# Fitting a helical minibinder to RuvC

A protein surface that mixes nonpolar side chains with acidic ones and exposed backbone poses a double problem: a binder must cover the hydrocarbon while giving partners to the polar groups it takes away from water. The site considered here was such a surface on bacterial crossover junction endodeoxyribonuclease RuvC, the enzyme that resolves Holliday junctions.

Target sequence: MRILGLDPGIRCTGYGLIAVHSREPTLVDYGTITPPPDATMGERLAVLYDDLAQLIDMTKPDELAIEATFYGINVKSALILGQAKGVALLCAAHHRLPAAEYAPRKVKLATTGNGRAAKEQVQYMVQRILNMDHPPQPMDASDALAVAICHHQQRRLAGVGLSAKIPGA

Starting minibinder, with two helices and 78 residues: SERRALVKEIIDLLEIVKEWLRRIIASLQRRVRRLRAEGSGGAAKAARNAEGEIRRTRAEIAARQARQDELARWLRAN

The predicted pose of the binder on its target:
């Protein structure tokens, strides 16, 4: 089974692809979708959609996981993040790909055991969990891998019935 | 073994990702051609930016190749 994690952004969207065979996830690939810096908002969203659609068609992930947060940020930032996330969710729906959303605190908790971990602590734990020789770069791709790991953890807990009984998981 | 089968699958998936990255390069090359045909100063700057993205994407393909080579060595040793 393959999980595609996303950290959506207008300037840079991180992706992380992991394979799950047992209890342990394995790194397949990670990277970014980076629209041209001089593109209009509409062009950036089109590049994100087109590149993500091709990635999904070609690698055939079984499930998608996306970071979902607009907590306490200004309206402009919330709208910008919502646009990229909305395109990613639309793309998943067009491919009939099950998609789950995770709050940043849950992603941090799943990867580090600390819902308030710094991004560098998350990055270190992603490296250790996926048995990588070096920390994943850039940070957007590291965050996307963390989202995929979080989804794996939540799926595994749901499979044994624990997720339904753990508030805030 | 299950670990060997998974590593072979990852090598195959990385080949697919490289093909996806090659398609991104092709799209960027078409964008460069269109921008160069426009000929304005703004189009020239945008074309240089797109050429930079092509170089970065080629480096990403090389990184996946290096990782496939490492995984292939692991298969021979295990």
């Amino acid at each position: 089974m393959r999980i595609l994690g996303l950290d959506p952004g207008i300037r840079c969207t991180g992706y992380g692809l992991i394979a799950v065979h047992s209890r342990e996830p394995t790194l397949v690939d990670y990277g970014t979708i980076t629209p041209p810096p001089d593109a209009t908002m509409g062009e950036r969203l089109a590049v994100l959609y087109d590149d993500l659609a091709q990635l999904i068609d070609m690698t055939k992930p079984d499930e998608l996981a996306i970071e979902a947060t607009f907590y306490g940020i200004n309206v402009k930032s919330a709208l910008i993040l919502g646009q990229a996330k909305g395109v990613a969710l639309l793309c998943a729906a067009h491919h009939r790909l099950p998609a789950a959303e995770y709050a940043p605190r849950k992603v941090k908790l799943a990867t580090t055991g600390n819902g308030r971990a710094a991004k560098e602590q998350v990055q270190y734990m992603v490296q250790r969990i996926l048995n990588m020789d070096h920390p994943p770069q850039p940070m957007d791709a590291s965050d996307a891998l963390a989202v995929a790991i979080c989804h794996h953890q939540q799926r595994r807990l749901a499979g044994v019935g624990l997720s339904a009984k753990i508030p805030g998981a | 073994s299950e670990r060997r089968a998974l590593v072979k699958e990852i090598i195959d998936l990385l080949e697919i990702v490289k093909e996806w990255l090659r398609r991104i390069i092709a799209s960027l090359q078409r964008r460069v051609r269109r921008l160069r045909a426009e000929g304005s100063g703004g189009a020239a700057k945008a074309a240089r930016n797109a050429e930079g993205e092509i170089r970065r994407t080629r480096a990403e393909i090389a990184a996946r190749q290096a990782r496939q080579d490492e995984l292939a060595r692991w298969l021979r040793a295990n």

The structures and binding effects described here, however plausible, were computed and not measured. Each variant was made from the current lead, the best design up to that point, and compared with it.

## The central patch and the neighbouring strand

In the W20K variant, binding was predicted to be weaker than in the starting design. W20, on binder helix 1, had nestled among target Y15, I33, D51, Q54, L55 and M58 and formed a hydrogen bond to the D51 backbone. With lysine, the binder could not be placed reliably. A flexible, charged chain was probably a poor substitute for the broad indole ring.

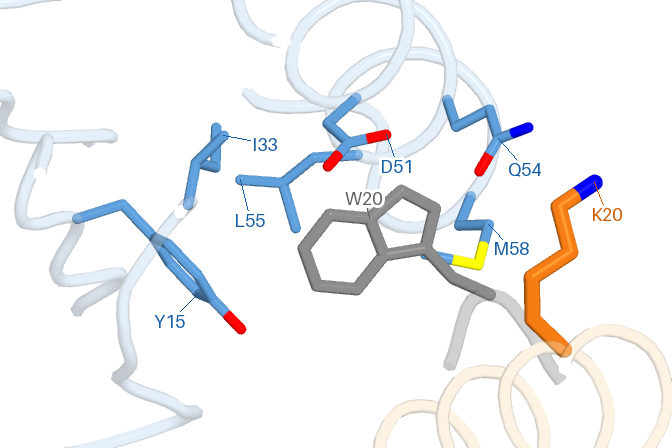
W20K, with the old side chain in gray, the new one in orange, and target Y15, I33, D51, Q54, L55 and M58 in blue. Dashes in these pictures mark polar contacts in a single prediction; the text goes by what most predictions agree on, which may be fewer bonds.

When R67F was introduced, the computed verdict was impaired binding. R67, on binder helix 2, had rested against target L27 and formed hydrogen bonds to the backbone of L27 and V28. The variant had no dependable binding mode. Phenylalanine offered nonpolar surface but no side-chain donor, so the lost hydrogen bonds were a likely cause.

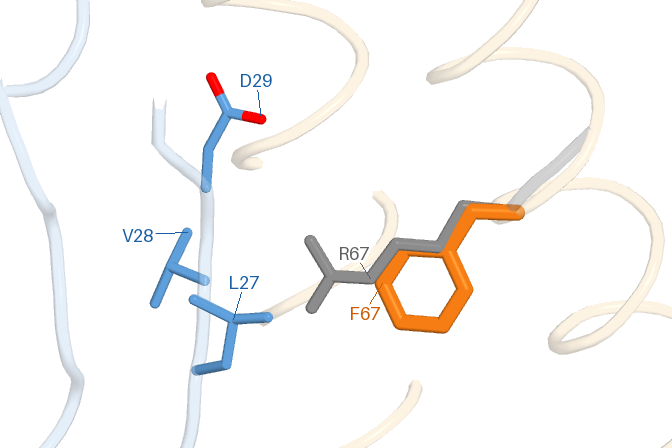
R67F overlaid on the earlier pose, with target L27, V28 and D29.

The W20H variant was predicted to perform worse against the target than the current lead, and its position on RuvC was uncertain. Histidine preserved an aromatic ring and a possible hydrogen-bond donor, but was smaller than tryptophan. Together with the lysine result, this suggested that the patch around target Y15, I33 and L55 needed the full breadth of the indole.

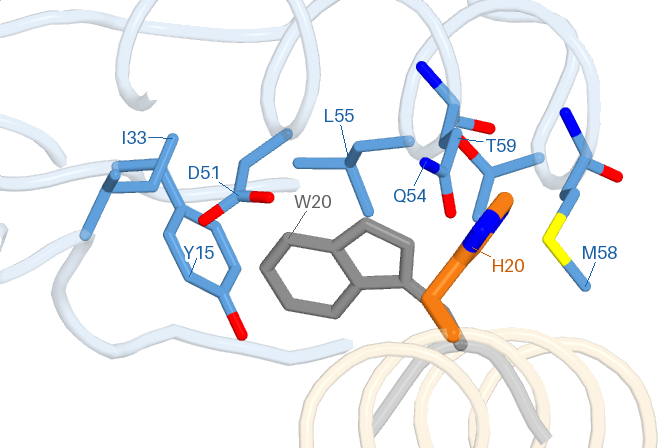
W20H overlaid on the earlier pose, among target Y15, I33, D51, Q54, L55, M58 and T59.

The R64P variant lost predicted affinity. Binder R64 had made a salt bridge with target D29 and hydrogen bonds to Y15 and the Y30 backbone. No convincing complex emerged with proline, which could reproduce none of this chemistry and may also have distorted helix 2.

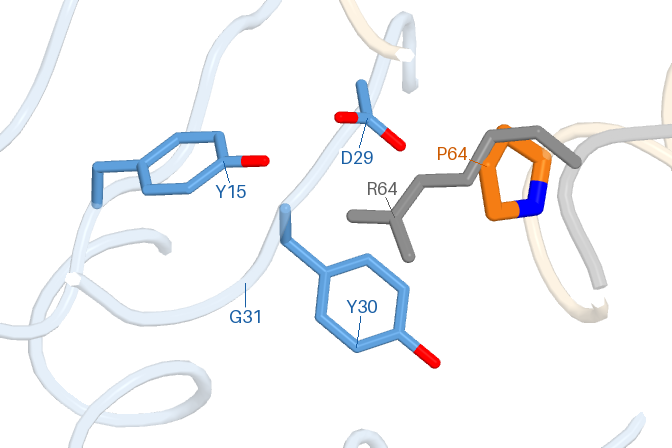
R64P overlaid on the earlier pose, with target Y15, D29, Y30 and G31.

## The flanks and the surrounding helix surface

Variant A59G/Q65K gave a predicted gain in affinity and became the current lead. Neither helix 2 position made a lasting contact with RuvC before or after substitution, so the contacts did not explain the gain. Both substitutions were carried forward, their separate contributions unknown.

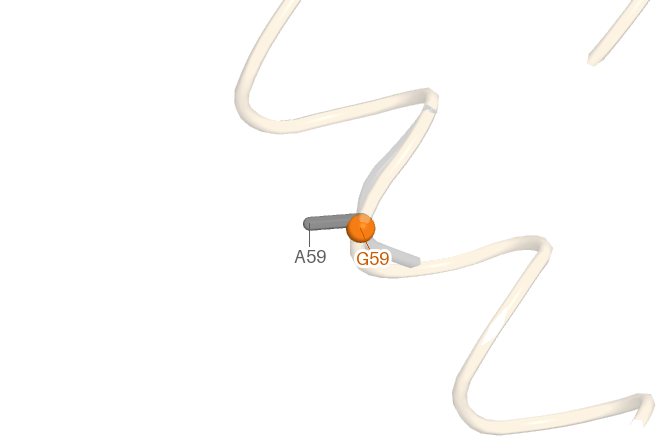
A59G, with no target residue near enough to be drawn.

With R31M, the binder was expected to bind less tightly. R31, on helix 1, had lain against target P36 and formed a salt bridge with D38 in the same loop. Methionine found no consistent partner, and the binder adopted a different pose. The charge pair may have helped to hold this end of the helix in place.

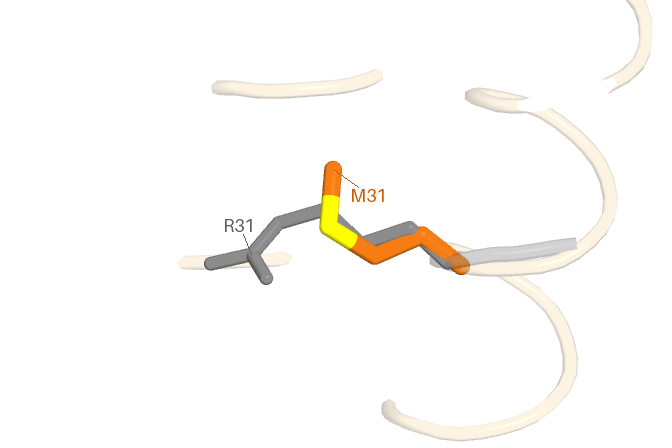
R31M, with the old binder overlaid on the new pose and no target residue near enough to be drawn.

In the R23L variant, modelled binding was far weaker than in the current lead. R23, on binder helix 1, had leaned on target M58, whereas the variant had no well-defined placement. Leucine ordinarily suits a methionine neighbour, so this contact alone did not explain so large a loss. The reach or charge of arginine may have mattered.

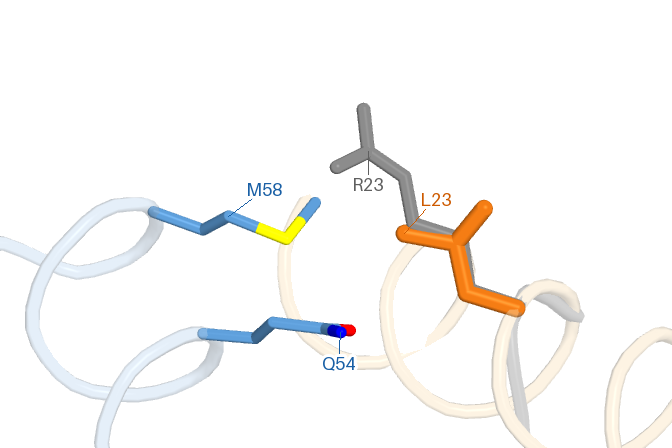
R23L overlaid on the earlier pose, beside target Q54 and M58.

When R34M/R67A was introduced, the prediction was severe impairment, with no reliable arrangement of the complex. Binder R34, on helix 1, had lacked a regular target partner, while R67 had held the backbone of target L27 and V28. The R67F result made position 67 the likelier cause, although R34M, which also removed a positive charge, could have contributed.

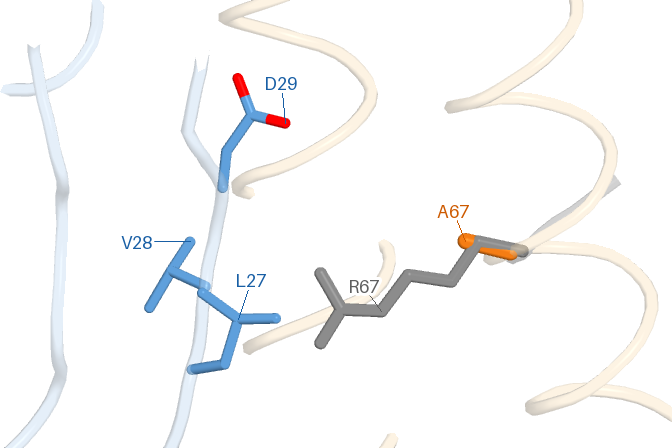
R67A overlaid on the earlier pose, with target L27, V28 and D29.

Against the target, the E9P variant was computed to perform far worse than the current lead. Binder E9 had formed a salt bridge with target R2, and the variant could not be positioned with confidence. Proline removed both the carboxylate and a backbone NH used in helical hydrogen bonding, so the loss could have reflected charge, helix shape or both.

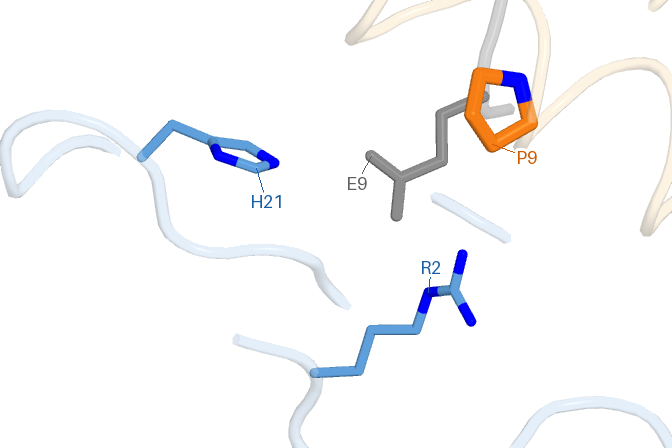
E9P beside target R2 and H21.

The D12E/A44L variant lost a great deal of predicted affinity and gave no trustworthy pose. Neither D12 on binder helix 1 nor A44 on helix 2 had consistently touched RuvC, leaving the result unexplained by contacts. Both side chains grew, which might have disturbed the binder's own structure, but neither could be singled out.

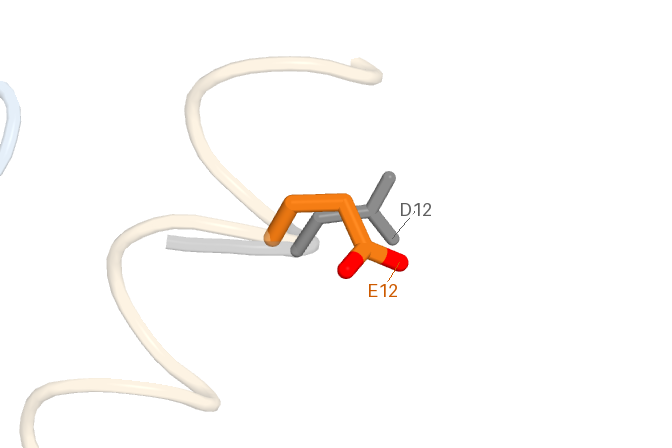
D12E overlaid on the earlier pose, with no target residue near enough to be drawn.

## Along the target's strand and adjoining loop

Variant E53H produced a large predicted gain in affinity. On binder helix 2, E53 had only grazed target T34, whereas histidine settled against this loop residue. The ring probably supplied a better packing surface, and removing a negative charge may also have suited a site rich in aspartates. The variant became the current lead, adding E53H to A59G/Q65K.

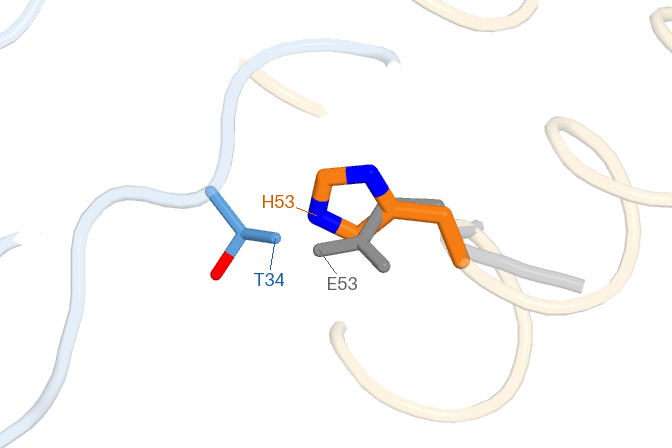
E53H beside target T34.

With I10M, the binder was expected to hold RuvC less tightly. I10, on helix 1, had sat against target V28, but methionine contacted T26 instead. Binder R67 also lost its packing against target L27 and its hydrogen bond to the V28 backbone. The compact, branched isoleucine thus appeared to support the fit of both helices along this strand.

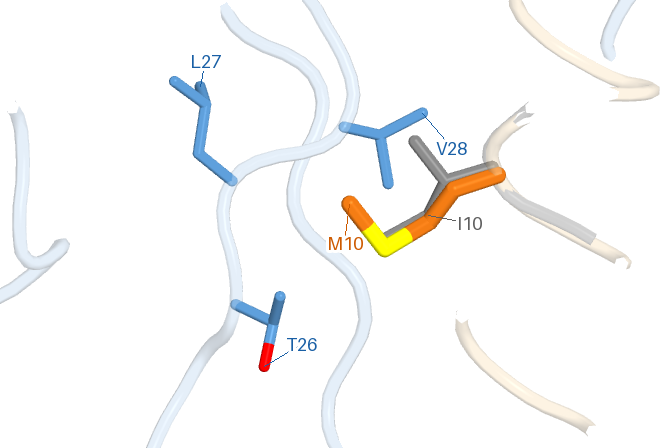
I10M beside target T26, L27 and V28.

In the I24Y variant, the predicted association was far weaker than in the current lead. Binder I24, one helical turn from W20, had touched target D51. No credible binding mode was found with tyrosine, whose long, rigid side chain was probably too large for the space.

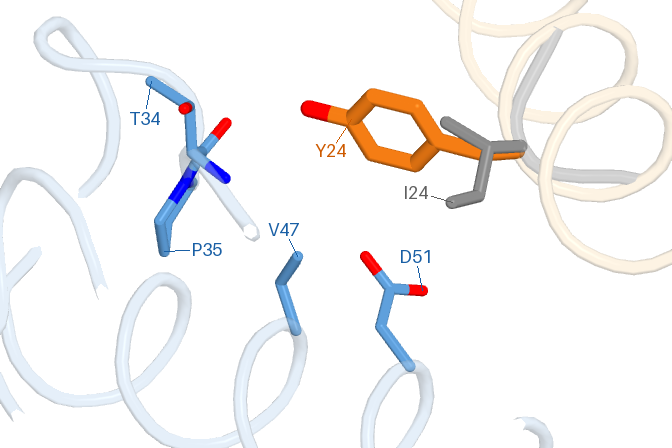
I24Y overlaid on the earlier pose, among target T34, P35, V47 and D51.

When N49F/R67A was introduced, the computed verdict was greatly impaired binding. In the current lead, N49 on helix 2 had formed a hydrogen bond to target D38, and phenylalanine exchanged this for packing against P37. Alanine at binder position 67 kept none of the arginine's contacts with target L27 and V28. The result again fitted a role for R67, though the effects of the two substitutions could not be separated.

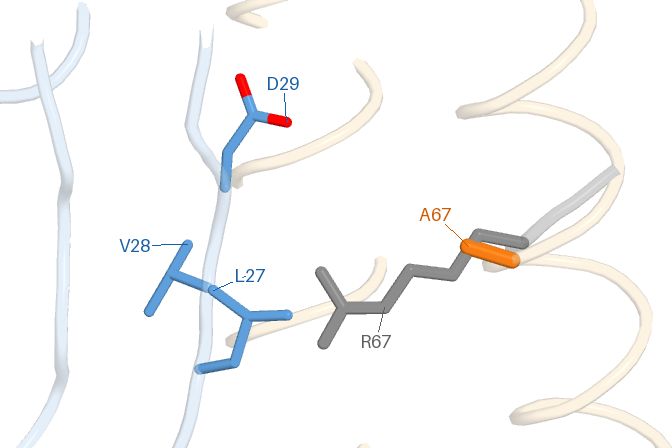
R67A with target L27, V28 and D29.

## The nonpolar face of helix 1

The L6V/G42A variant was predicted to perform better against the target than the current lead, and replaced it. Binder L6 had contacted target T26, while valine contacted both T26 and H21. Position 42, on helix 2, had no persistent target contact in either form. Valine may have fitted the strand surface more closely, and alanine may have steadied its helix, but neither was tried alone. Both were carried forward.

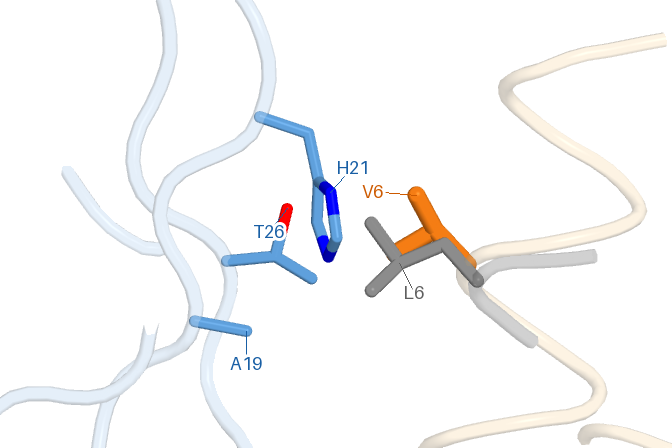
L6V beside target A19, H21 and T26.

The V17P variant lost predicted affinity by a wide margin. Binder V17 had rested on target D29, and with proline the geometry of the complex was unresolved. Since the two residues are similar in size, the likelier cause was disruption of helix 1 just one turn before W20.

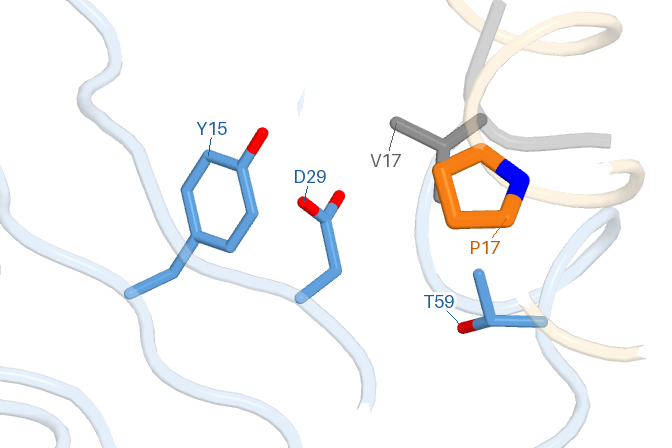
V17P with target Y15, D29 and T59.

Variant L13R/R23H brought a large predicted loss of affinity. Binder L13 had lain against target R2 and V28, and R23 against M58. The binder now took up a different pose, with R13 touching target M125 and I129 and H23 lacking a stable partner. Repulsion from target R2 was a plausible cause, but the R23L result suggested that losing R23 could also have been costly.

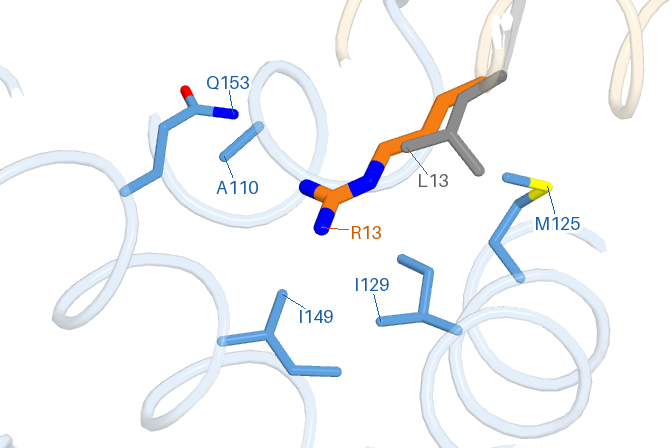
L13R, with the old binder overlaid on the new pose, near target A110, M125, I129, I149 and Q153.

## The interface as a whole

The best design overall carried L6V/G42A/E53H/A59G/Q65K. It was predicted to bind far better than the starting design, and its interface was modelled with confidence.

Final sequence: SERRAVVKEIIDLLEIVKEWLRRIIASLQRRVRRLRAEGSGAAAKAARNAEGHIRRTRGEIAARKARQDELARWLRAN

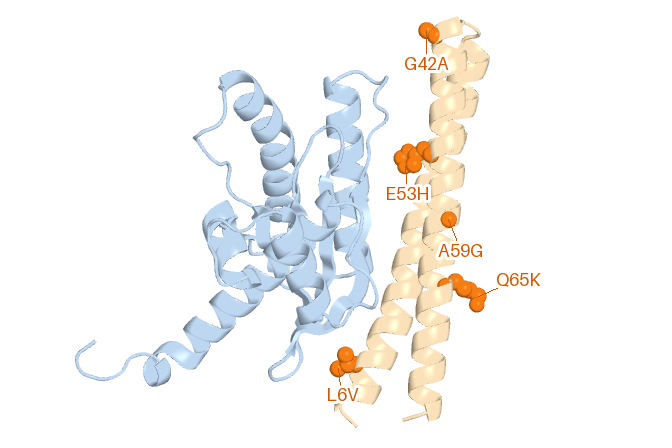
The whole final complex, with the target in pale blue, the binder in pale orange, and side chains that differ from the start as orange spheres.

On binder helix 1, the predictions favored a broad tryptophan at position 20, covering the patch around target Y15, I33, L55 and M58. They also favored the branched nonpolar residues V6, I10, V17 and I24, and probably L13. Around this face, they supported keeping E9 opposite target R2, R31 opposite target D38, and R23 against target M58.

On helix 2, the predictions favored arginines at positions 64 and 67, which supplied a countercharge for target D29 and donors for the strand backbone. Histidine at position 53, against target T34, was the only gain traced to a single substitution. The evidence for E9, V17 and R64 was less specific, since each was replaced only by proline, and that for V6 and L13 came from paired substitutions.

The predictions disfavored proline within the helices, smaller side chains at position 20, longer ones at positions 10 and 24, and removal of the interfacial arginines. Positions without target contacts also deserved care, because paired substitutions there moved predicted binding in both directions.